Q: A phenylalanine on one of the target's helices lies between polar side chains, in the patch covered by a nanobody. The target is a DUF4174 domain-containing protein from Vibrionaceae, possibly a single domain of it.

Target: MCRLPLLALIAFSASVASYPAYEPSWTHRSILYFAPSEDEYVRQFLYETLTNECALKERDVVTLVMTHDGFTEPSWLKLEFDVAKLAKIYRIDEEEHTAILIGKDGEEKYRWGKETDWSFINELIDSMPMRQREMRLQGSPCSI

Starting nanobody: EVQLVESGGGLVQAGGSLRLSCVASGIDFESNFFAWYRQPPGNERDWVATIGDKRAMYADSVKGRFTVSRDNAKNTLYLQMNSLEPEDTATYYCWDIDDSIWGQGTLVTVSS

Modelled complex:
């Protein structure tokens, strides 16, 4: 076992993170929100994730915001992922707002622009077979 | 077995109209979400429209010209394409989002 230099090896291993794009999580769905900068639409989206928190949590949805100019929410996102590479993989126009819904199977299900229709997104998620099984097993206390 | 079959493609002159159909079998059509995608020659598939129970969403490039609709009694999805332009030339696919099933595609060619 080569232990020279163990701390440096751990640090290097921790810095080499793989992209999650198109890989199944099986535990959560994702909304990836891409924007040029932290503008009024980004702030509105973030506010809306708080007001829709019950519905998002019930559906196991995590939200990730990334801007071309380097803002992320959560702030740790840019430490674990190459934001520019994610944007390229999903074919994001860096000058536009683009949001993407990704299922637990890692497949992109839908994409939209700067404003989010939360009822449409919830309806789409609720139509899916895996979500239907979840509702039968756990109920839907935050149903809209 | 789930199957999606597109039809209605063909050659049309610029400014013309076409209506595409996508007939589904073996699925619970009423509860599913569907999309239309298109693949221009030599390019990747691009999103066109998505339709749920009562509402549809459109790509900016087709808003106002294309209308997606559904007839649940016939298990059929439609795409009405008006004011067609040469840039609309593509193979059009329907997609059952919930089952992750694609149709075979129907070719639309718009000549100038």
């Amino acid at each position: 076992m080569c232990r020279l230099p163990l701390l440096a090896l751990i640090a290097f291993s921790a810095s080499v993170a793989s992209y999650p794009a198109y890989e199944p999580s099986w535990t959560h769905r994702s909304i990836l929100y891409f924007a040029p900068s932290e503008d009024e639409y980004v702030r509105q989206f973030l506010y809306e994730t708080l007001t829709n928190e019950c519905a998002l949590k019930e559906r196991d949805v995590v939200t990730l915001v990334m801007t071309h100019d380097g803002f992320t929410e959560p702030s740790w996102l840019k430490l674990e992922f190459d934001v520019a590479k994610l944007a390229k993989i999903y074919r994001i126009d860096e000058e536009e707002h683009t949001a993407i819904l990704i299922g637990k199977d890692g497949e992109e299900k839908y994409r939209w622009g700067k404003e989010t229709d939360w009822s449409f997104i919830n309806e789409l998620i609720d139509s899916m077979p895996m979500r239907q099984r979840e509702m039968r097993l756990q109920g839907s206390p935050c149903s809209i | 077995e789930v199957q999606l079959v597109e039809s209605g493609g063909g050659l049309v002159q610029a400014g013309g109209s076409l209506r595409l159909s996508c007939v589904a079998s073996g699925i619970d059509f009423e509860s599913n979400f569907f999309a239309w995608y298109r693949q221009p020659p030599g390019n990747e598939r691009d999103w066109v429209a998505t339709i749920g129970d009562k509402r549809a969403m459109y790509a900016d490039s087709v808003k106002g010209r294309f209308t997606v609709s559904r007839d649940n009694a016939k298990n059929t999805l439609y795409l009405q394409m008006n004011s067609l332009e040469p840039e609309d030339t593509a193979t059009y696919y329907c997609w059952d989002i919930d089952d992750s099933i694609w149709g075979q595609g129907t070719l639309v060619t718009v000549s100038s």

How do the two meet?

A: Every structure and binding change here is a model's prediction, not a measurement. Both chains are numbered sequentially, without an antibody scheme. The phenylalanine is the target's F120, which forms a helical face with E123, L124 and S127. Binder residues from CDR1, CDR2 and CDR3 lie against that face, the strand residues K109 and Y110, and the loop residues E107 and D117. The binder's framework reaches the target's R91. Each candidate is compared with the template, the best design so far.

Q: What does I97K do in the binder's CDR3?

A: It is computed to be strongly unfavorable, and the model cannot place the binder with confidence. I97 rests against the target's K109. A lysine would put one positive charge beside another and give up a compact hydrophobic side chain, either of which could hurt.

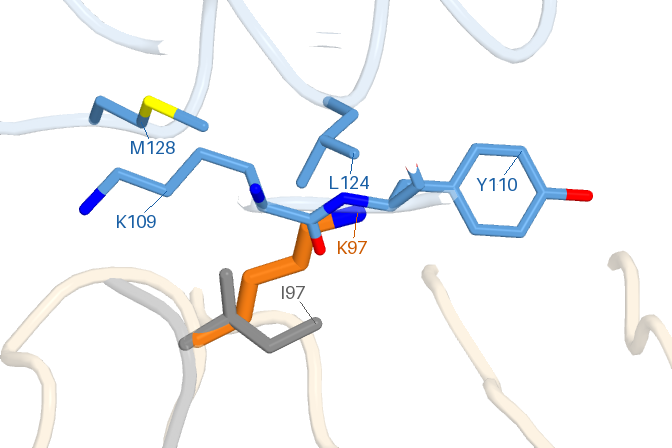
I97K laid onto the template's pose near K109, Y110, L124 and M128, with the old side chain gray, the new one orange and target residues blue. Each close-up shows one of several predicted models, with close polar atoms joined by dashes; the text follows the consensus of the predictions, so the two can differ.

Q: And F33L, in CDR1?

A: This edit is computed to be highly unfavorable, with no reliable pose. F33 spans the target's F120, E123, L124 and S127. Leucine is hydrophobic too, but it probably cannot cover that helical face as a flat ring does.

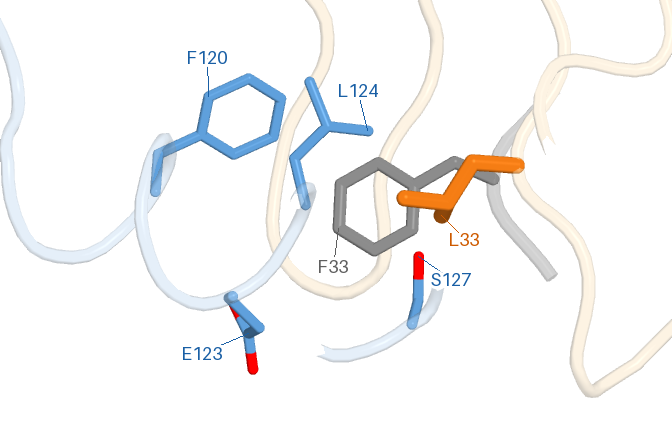
F33L beside the target's F120, E123, L124 and S127.

Q: How does M57I+W95K+D98W fare?

A: The combination is computed to be very unfavorable, and its binding mode is uncertain. In the template, M57 of CDR2 touches the target's Y110, D117 and F120. In CDR3, W95 lies on E107 and K109, while D98 hydrogen-bonds to S127 and touches M128. All three change shape or charge at once, so the cause cannot be separated out.

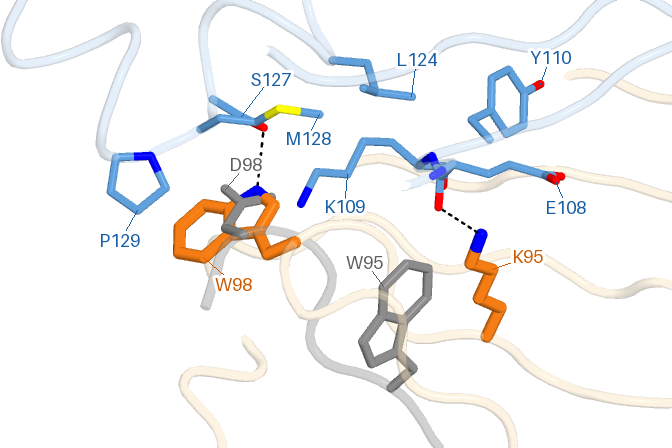
D98W and W95K near the target's K109, Y110, S127 and M128.

Q: What about F33H?

A: Histidine is computed to be strongly unfavorable here, leaving no dependable complex. It keeps a flat ring, but a smaller, more polar one, which probably makes a poor partner for the target's nonpolar F120 and L124.

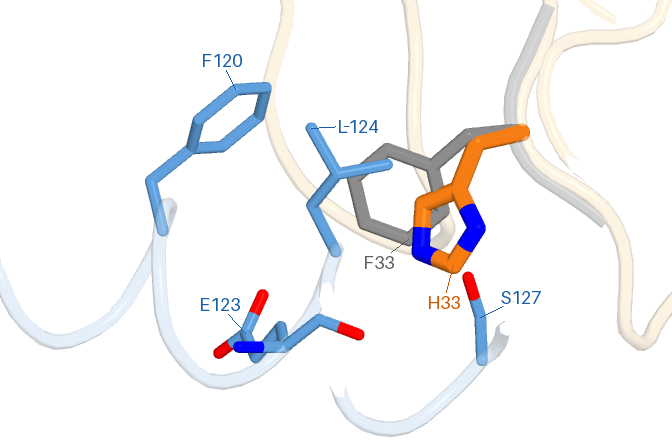
F33H laid onto the template's pose by the target's F120, E123, L124 and S127.

Q: What comes of G52S+R55P+I97F?

A: Together they are computed to be highly unfavorable, and the model settles on no clear arrangement. G52 of CDR2 only grazes the target's F120. R55, in the same loop, forms salt bridges with D117 and E123, hydrogen-bonds to S119 and leans on F120. Proline cannot supply those polar bonds, though extra bulk at 52, or at 97 beside K109, may also contribute.

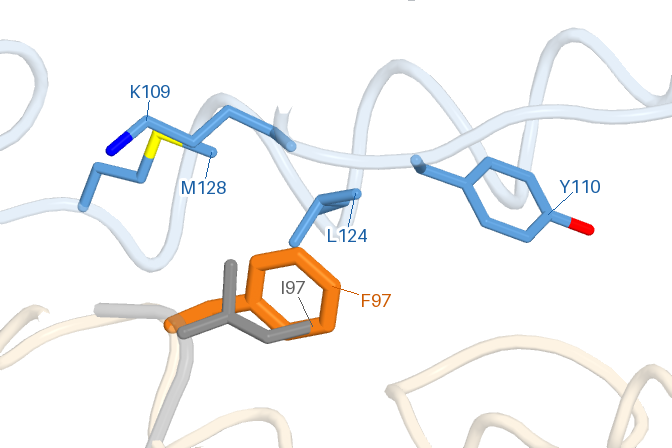
I97F laid onto the template's pose near the target's K109, Y110, L124 and M128.

Q: And R55V alone?

A: That single edit is computed to be very unfavorable, with the binder's position left in doubt. Valine is short and neutral, so it can neither pair with the target's D117 and E123 nor hydrogen-bond to S119. This suggests that the acidic edge of the site needs a long, positive side chain.

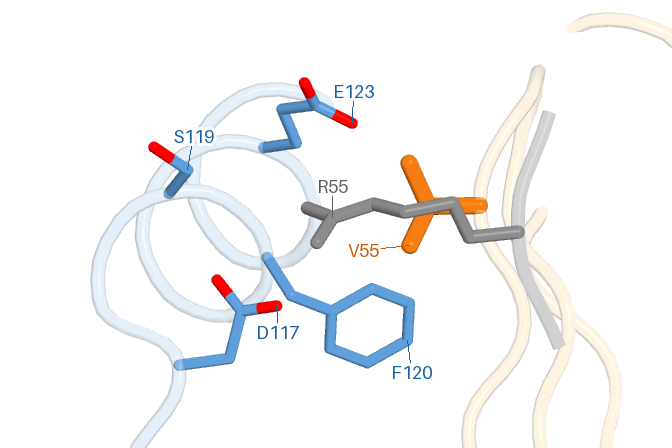
R55V with the target's D117, S119, F120 and E123.

Q: How does F33H+G52S+D98F compare?

A: It is computed to be strongly unfavorable and yields no trustworthy pose. D98F removes the group that hydrogen-bonds to the target's S127, and G52S adds a side chain near F120. But F33H is very costly alone, so this candidate says little about the other two.

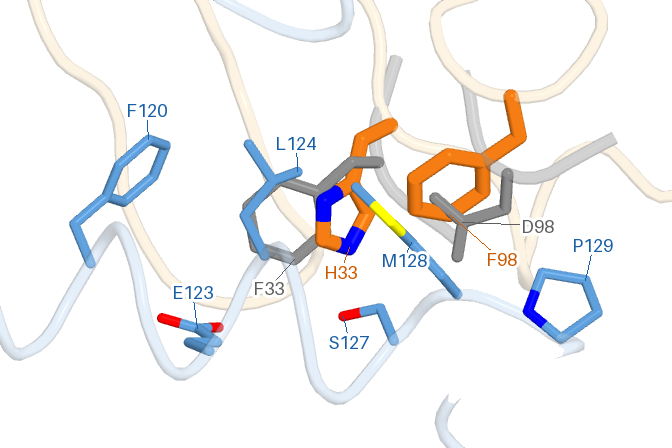
D98F and F33H near the target's F120, L124, S127 and M128.

Q: What does F33W do?

A: Tryptophan is computed to be highly unfavorable, and no convincing complex emerges. Its double ring may be too large for the space against the target's F120 and L124. Taken with leucine and histidine, it suggests a close fit to phenylalanine's size and nonpolar surface.

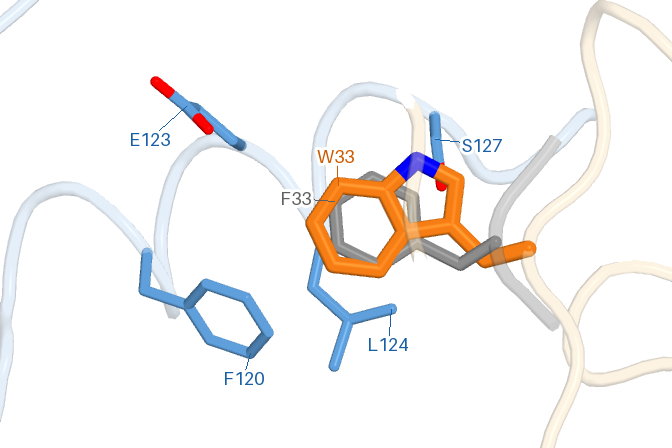
F33W against the target's F120, E123, L124 and S127.

Q: What happens with M57R+W95F+D98S?

A: This candidate is computed to be unfavorable, though less drastically, and it has a pose to examine. R57 keeps the target's Y110 and gains a salt bridge with D117, but loses F120, as does the binder's T50. F95 touches E107 but no longer K109. S98 keeps the hydrogen bond to S127 without touching M128, and the binder's S100 adds hydrogen bonds to D105 and K109. The new polar bonds apparently do not repay the lost packing, but no edit is isolated.

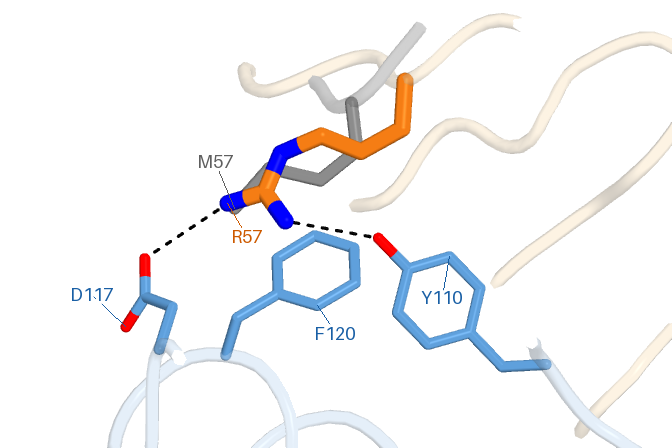
M57R with the target's Y110, D117 and F120.

Q: And R55F+W95Y+I97Q?

A: The set is computed to be very unfavorable, with no well-defined placement. Phenylalanine at 55 cannot form salt bridges with the target's D117 and E123, which could be enough, judging by R55V. A smaller ring at 95 and a polar amide at 97 also alter the surface facing K109.

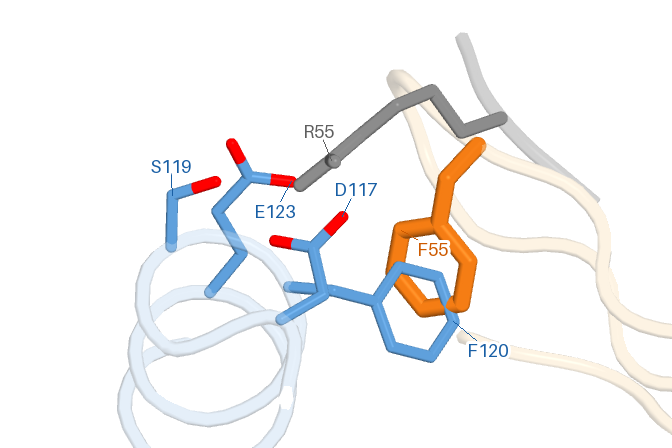
R55F laid onto the template's pose by the target's D117, S119, F120 and E123.

Q: What about S100R, in CDR3?

A: Arginine is computed to be strongly unfavorable, and the pose becomes unreliable. S100 hydrogen-bonds to the target's E107. A positive charge might seem to suit that glutamate, but arginine may be too long for the gap, and the target's positive K109 is close by.

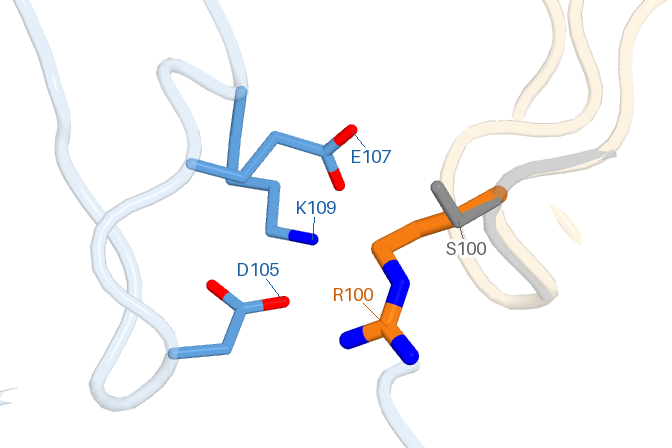
S100R laid onto the template's pose near the target's D105, E107 and K109.

Q: And S100W?

A: It too is computed to be highly unfavorable, without a credible pose. A bulky ring replaces the hydroxyl that bonds to the target's E107. Since two large side chains of different chemistry fare alike, limited room is a plausible explanation.

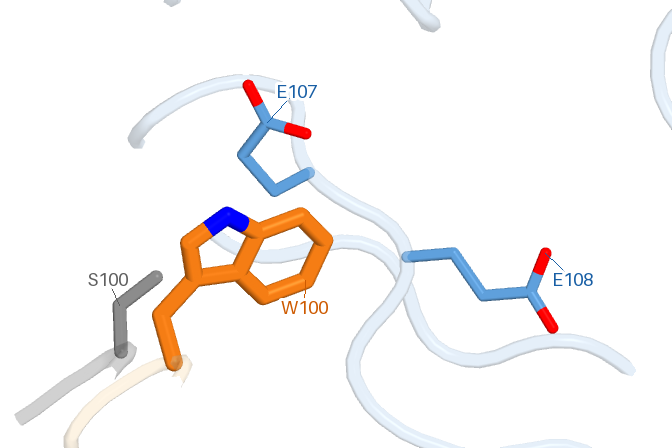
S100W near the target's E107 and E108.

Q: What does S31G do in CDR1?

A: The edit is computed to be favorable, and this candidate becomes the template. Serine and glycine both just brush the target's S127, so the contacts at 31 do not explain the gain. Glycine allows more backbone conformations and may help the loop carrying F33 settle.

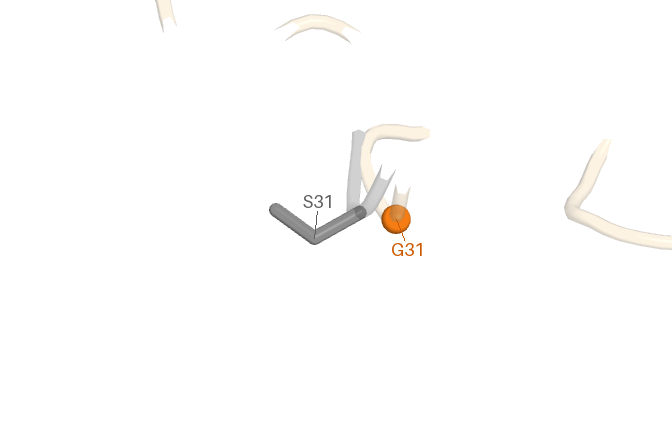
S31G, with no target residue close enough to be drawn.

Q: How does D53N+R55K+I97V fare?

A: The trio is computed to be favorable, and all three edits join G31 in the template. Position 53 of CDR2 has no stable target contact before or after. K55 keeps the salt bridge to the target's D117 and the packing on F120, but gives up S119 and E123. The binder's neighboring K54 now pairs with E123, so each acid has its own lysine. V97 keeps K109 but loses L124, which I97 touches in the G31 design. Sharing out the salt bridges may help, as may removing a negative charge near an acidic patch, but no single edit can take the credit.

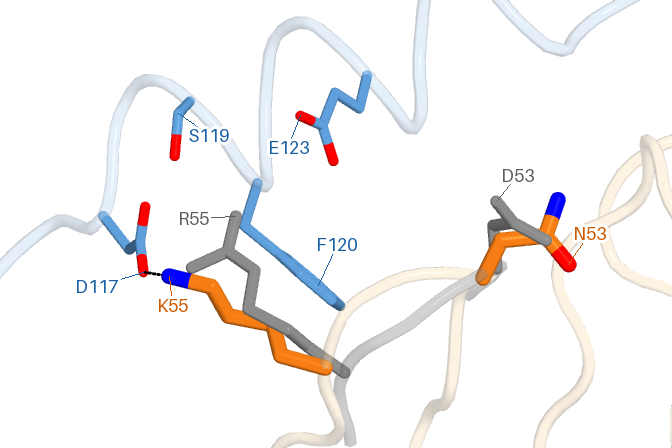
R55K and D53N, with the target's D117, S119, F120 and E123.

Q: And D98S alone?

A: Serine is computed to be favorable and is carried forward. Like the aspartate, it touches and hydrogen-bonds to the target's S127, and the binder's V97 now reaches L124. A small neutral group probably makes that bond at less cost than a charge partly shielded from water. The loss with M57R+W95F+D98S therefore more likely comes from the other two edits, although the template differs.

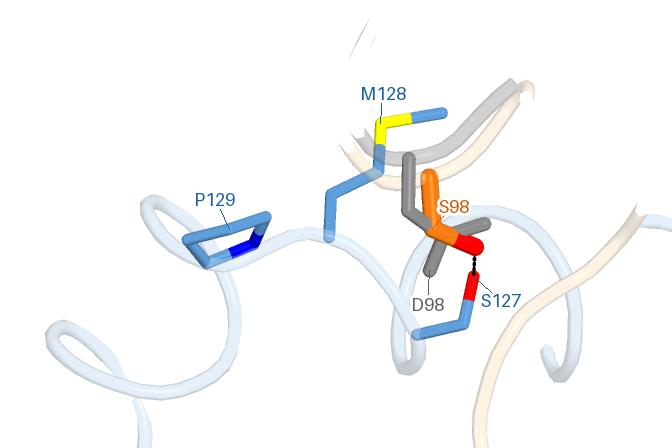
D98S beside the target's S127, M128 and P129.

Q: What comes of K55R+M57N+V97I?

A: This combination is computed to be unfavorable, so the template stands. R55 recovers its bonds to the target's E123 and S119, and I97 touches K109 and L124 just as valine does. N57 stays on Y110 and hydrogen-bonds to it, but loses D117 and F120. That echoes the candidate with R57 and points to methionine's packing on F120, though the two reversions may share the cost.

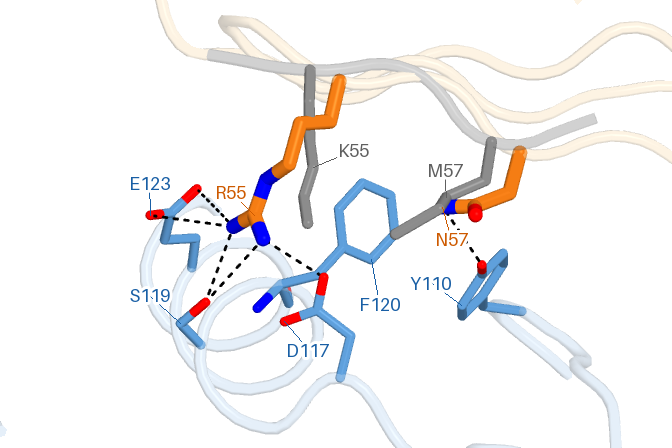
K55R and M57N with the target's Y110, D117, S119, F120 and E123.

Q: What about V97M?

A: Methionine is computed to be very unfavorable here, and the model loses confidence in the pose. V97 fits against the target's K109 and L124. Both methionine and lysine are long and unbranched, so shape may matter as well as charge: the spot seems to suit compact, branched side chains.

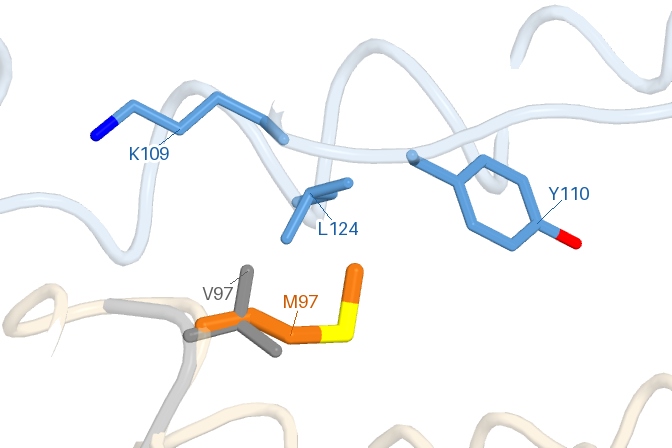
V97M near the target's K109, Y110 and L124.

Q: And G31L+F33Y+W95T?

A: These edits are computed to be strongly unfavorable together, with no secure placement. Leucine adds bulk where glycine skims the target's S127, tyrosine adds a hydroxyl to the ring against F120 and L124, and threonine removes the broad surface covering E107 and K109. Any of them could be responsible.

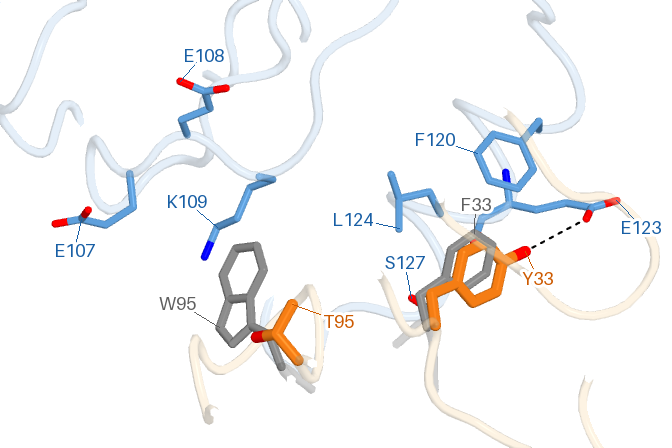
F33Y and W95T with the target's E107, K109, F120, E123, L124 and S127.

Q: Which design is best overall?

A: The one carrying S31G+D53N+R55K+I97V+D98S. Its binding is computed to be far more favorable than that of the start, and its interface is modelled with confidence.

Its sequence: EVQLVESGGGLVQAGGSLRLSCVASGIDFEGNFFAWYRQPPGNERDWVATIGNKKAMYADSVKGRFTVSRDNAKNTLYLQMNSLEPEDTATYYCWDVSDSIWGQGTLVTVSS

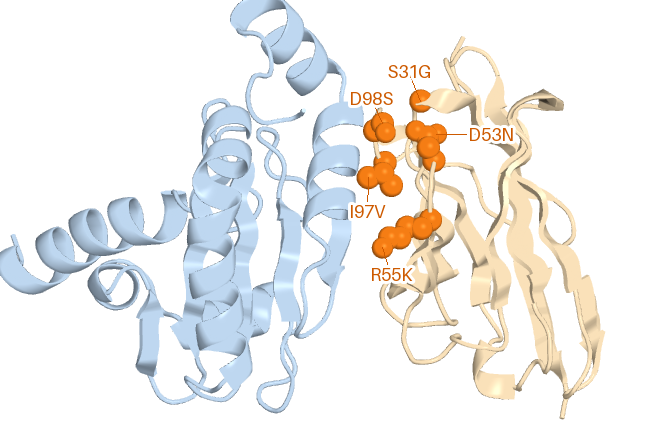
The whole final complex, with the target pale blue, the binder pale orange and the side chains that differ from the start as orange spheres.

Q: What does this target want from a binder?

A: The predictions favor nonpolar packing around the target's F120, Y110 and L124, bordered by matched charges. On the binder, that means phenylalanine at 33, where leucine, histidine and tryptophan all fall far short, and valine or isoleucine at 97 rather than lysine or methionine. M57 across Y110 and F120, and W95 over E107 and K109, look worth keeping, though neither is changed in isolation.

At the edges, the predictions favor a long positive side chain at binder position 55 for the target's D117, with K54 serving E123. Small serines at 98 and 100 supply hydrogen bonds to S127 and E107, and glycine is preferred to serine at 31. The binder's E44, R45 and D46 hold the target's R91, while W47 and T50 lie on Y110, but none of these is varied. The predictions argue against removing the charge at 55, adding bulk at 100, or trading packing on F120 for extra polar bonds.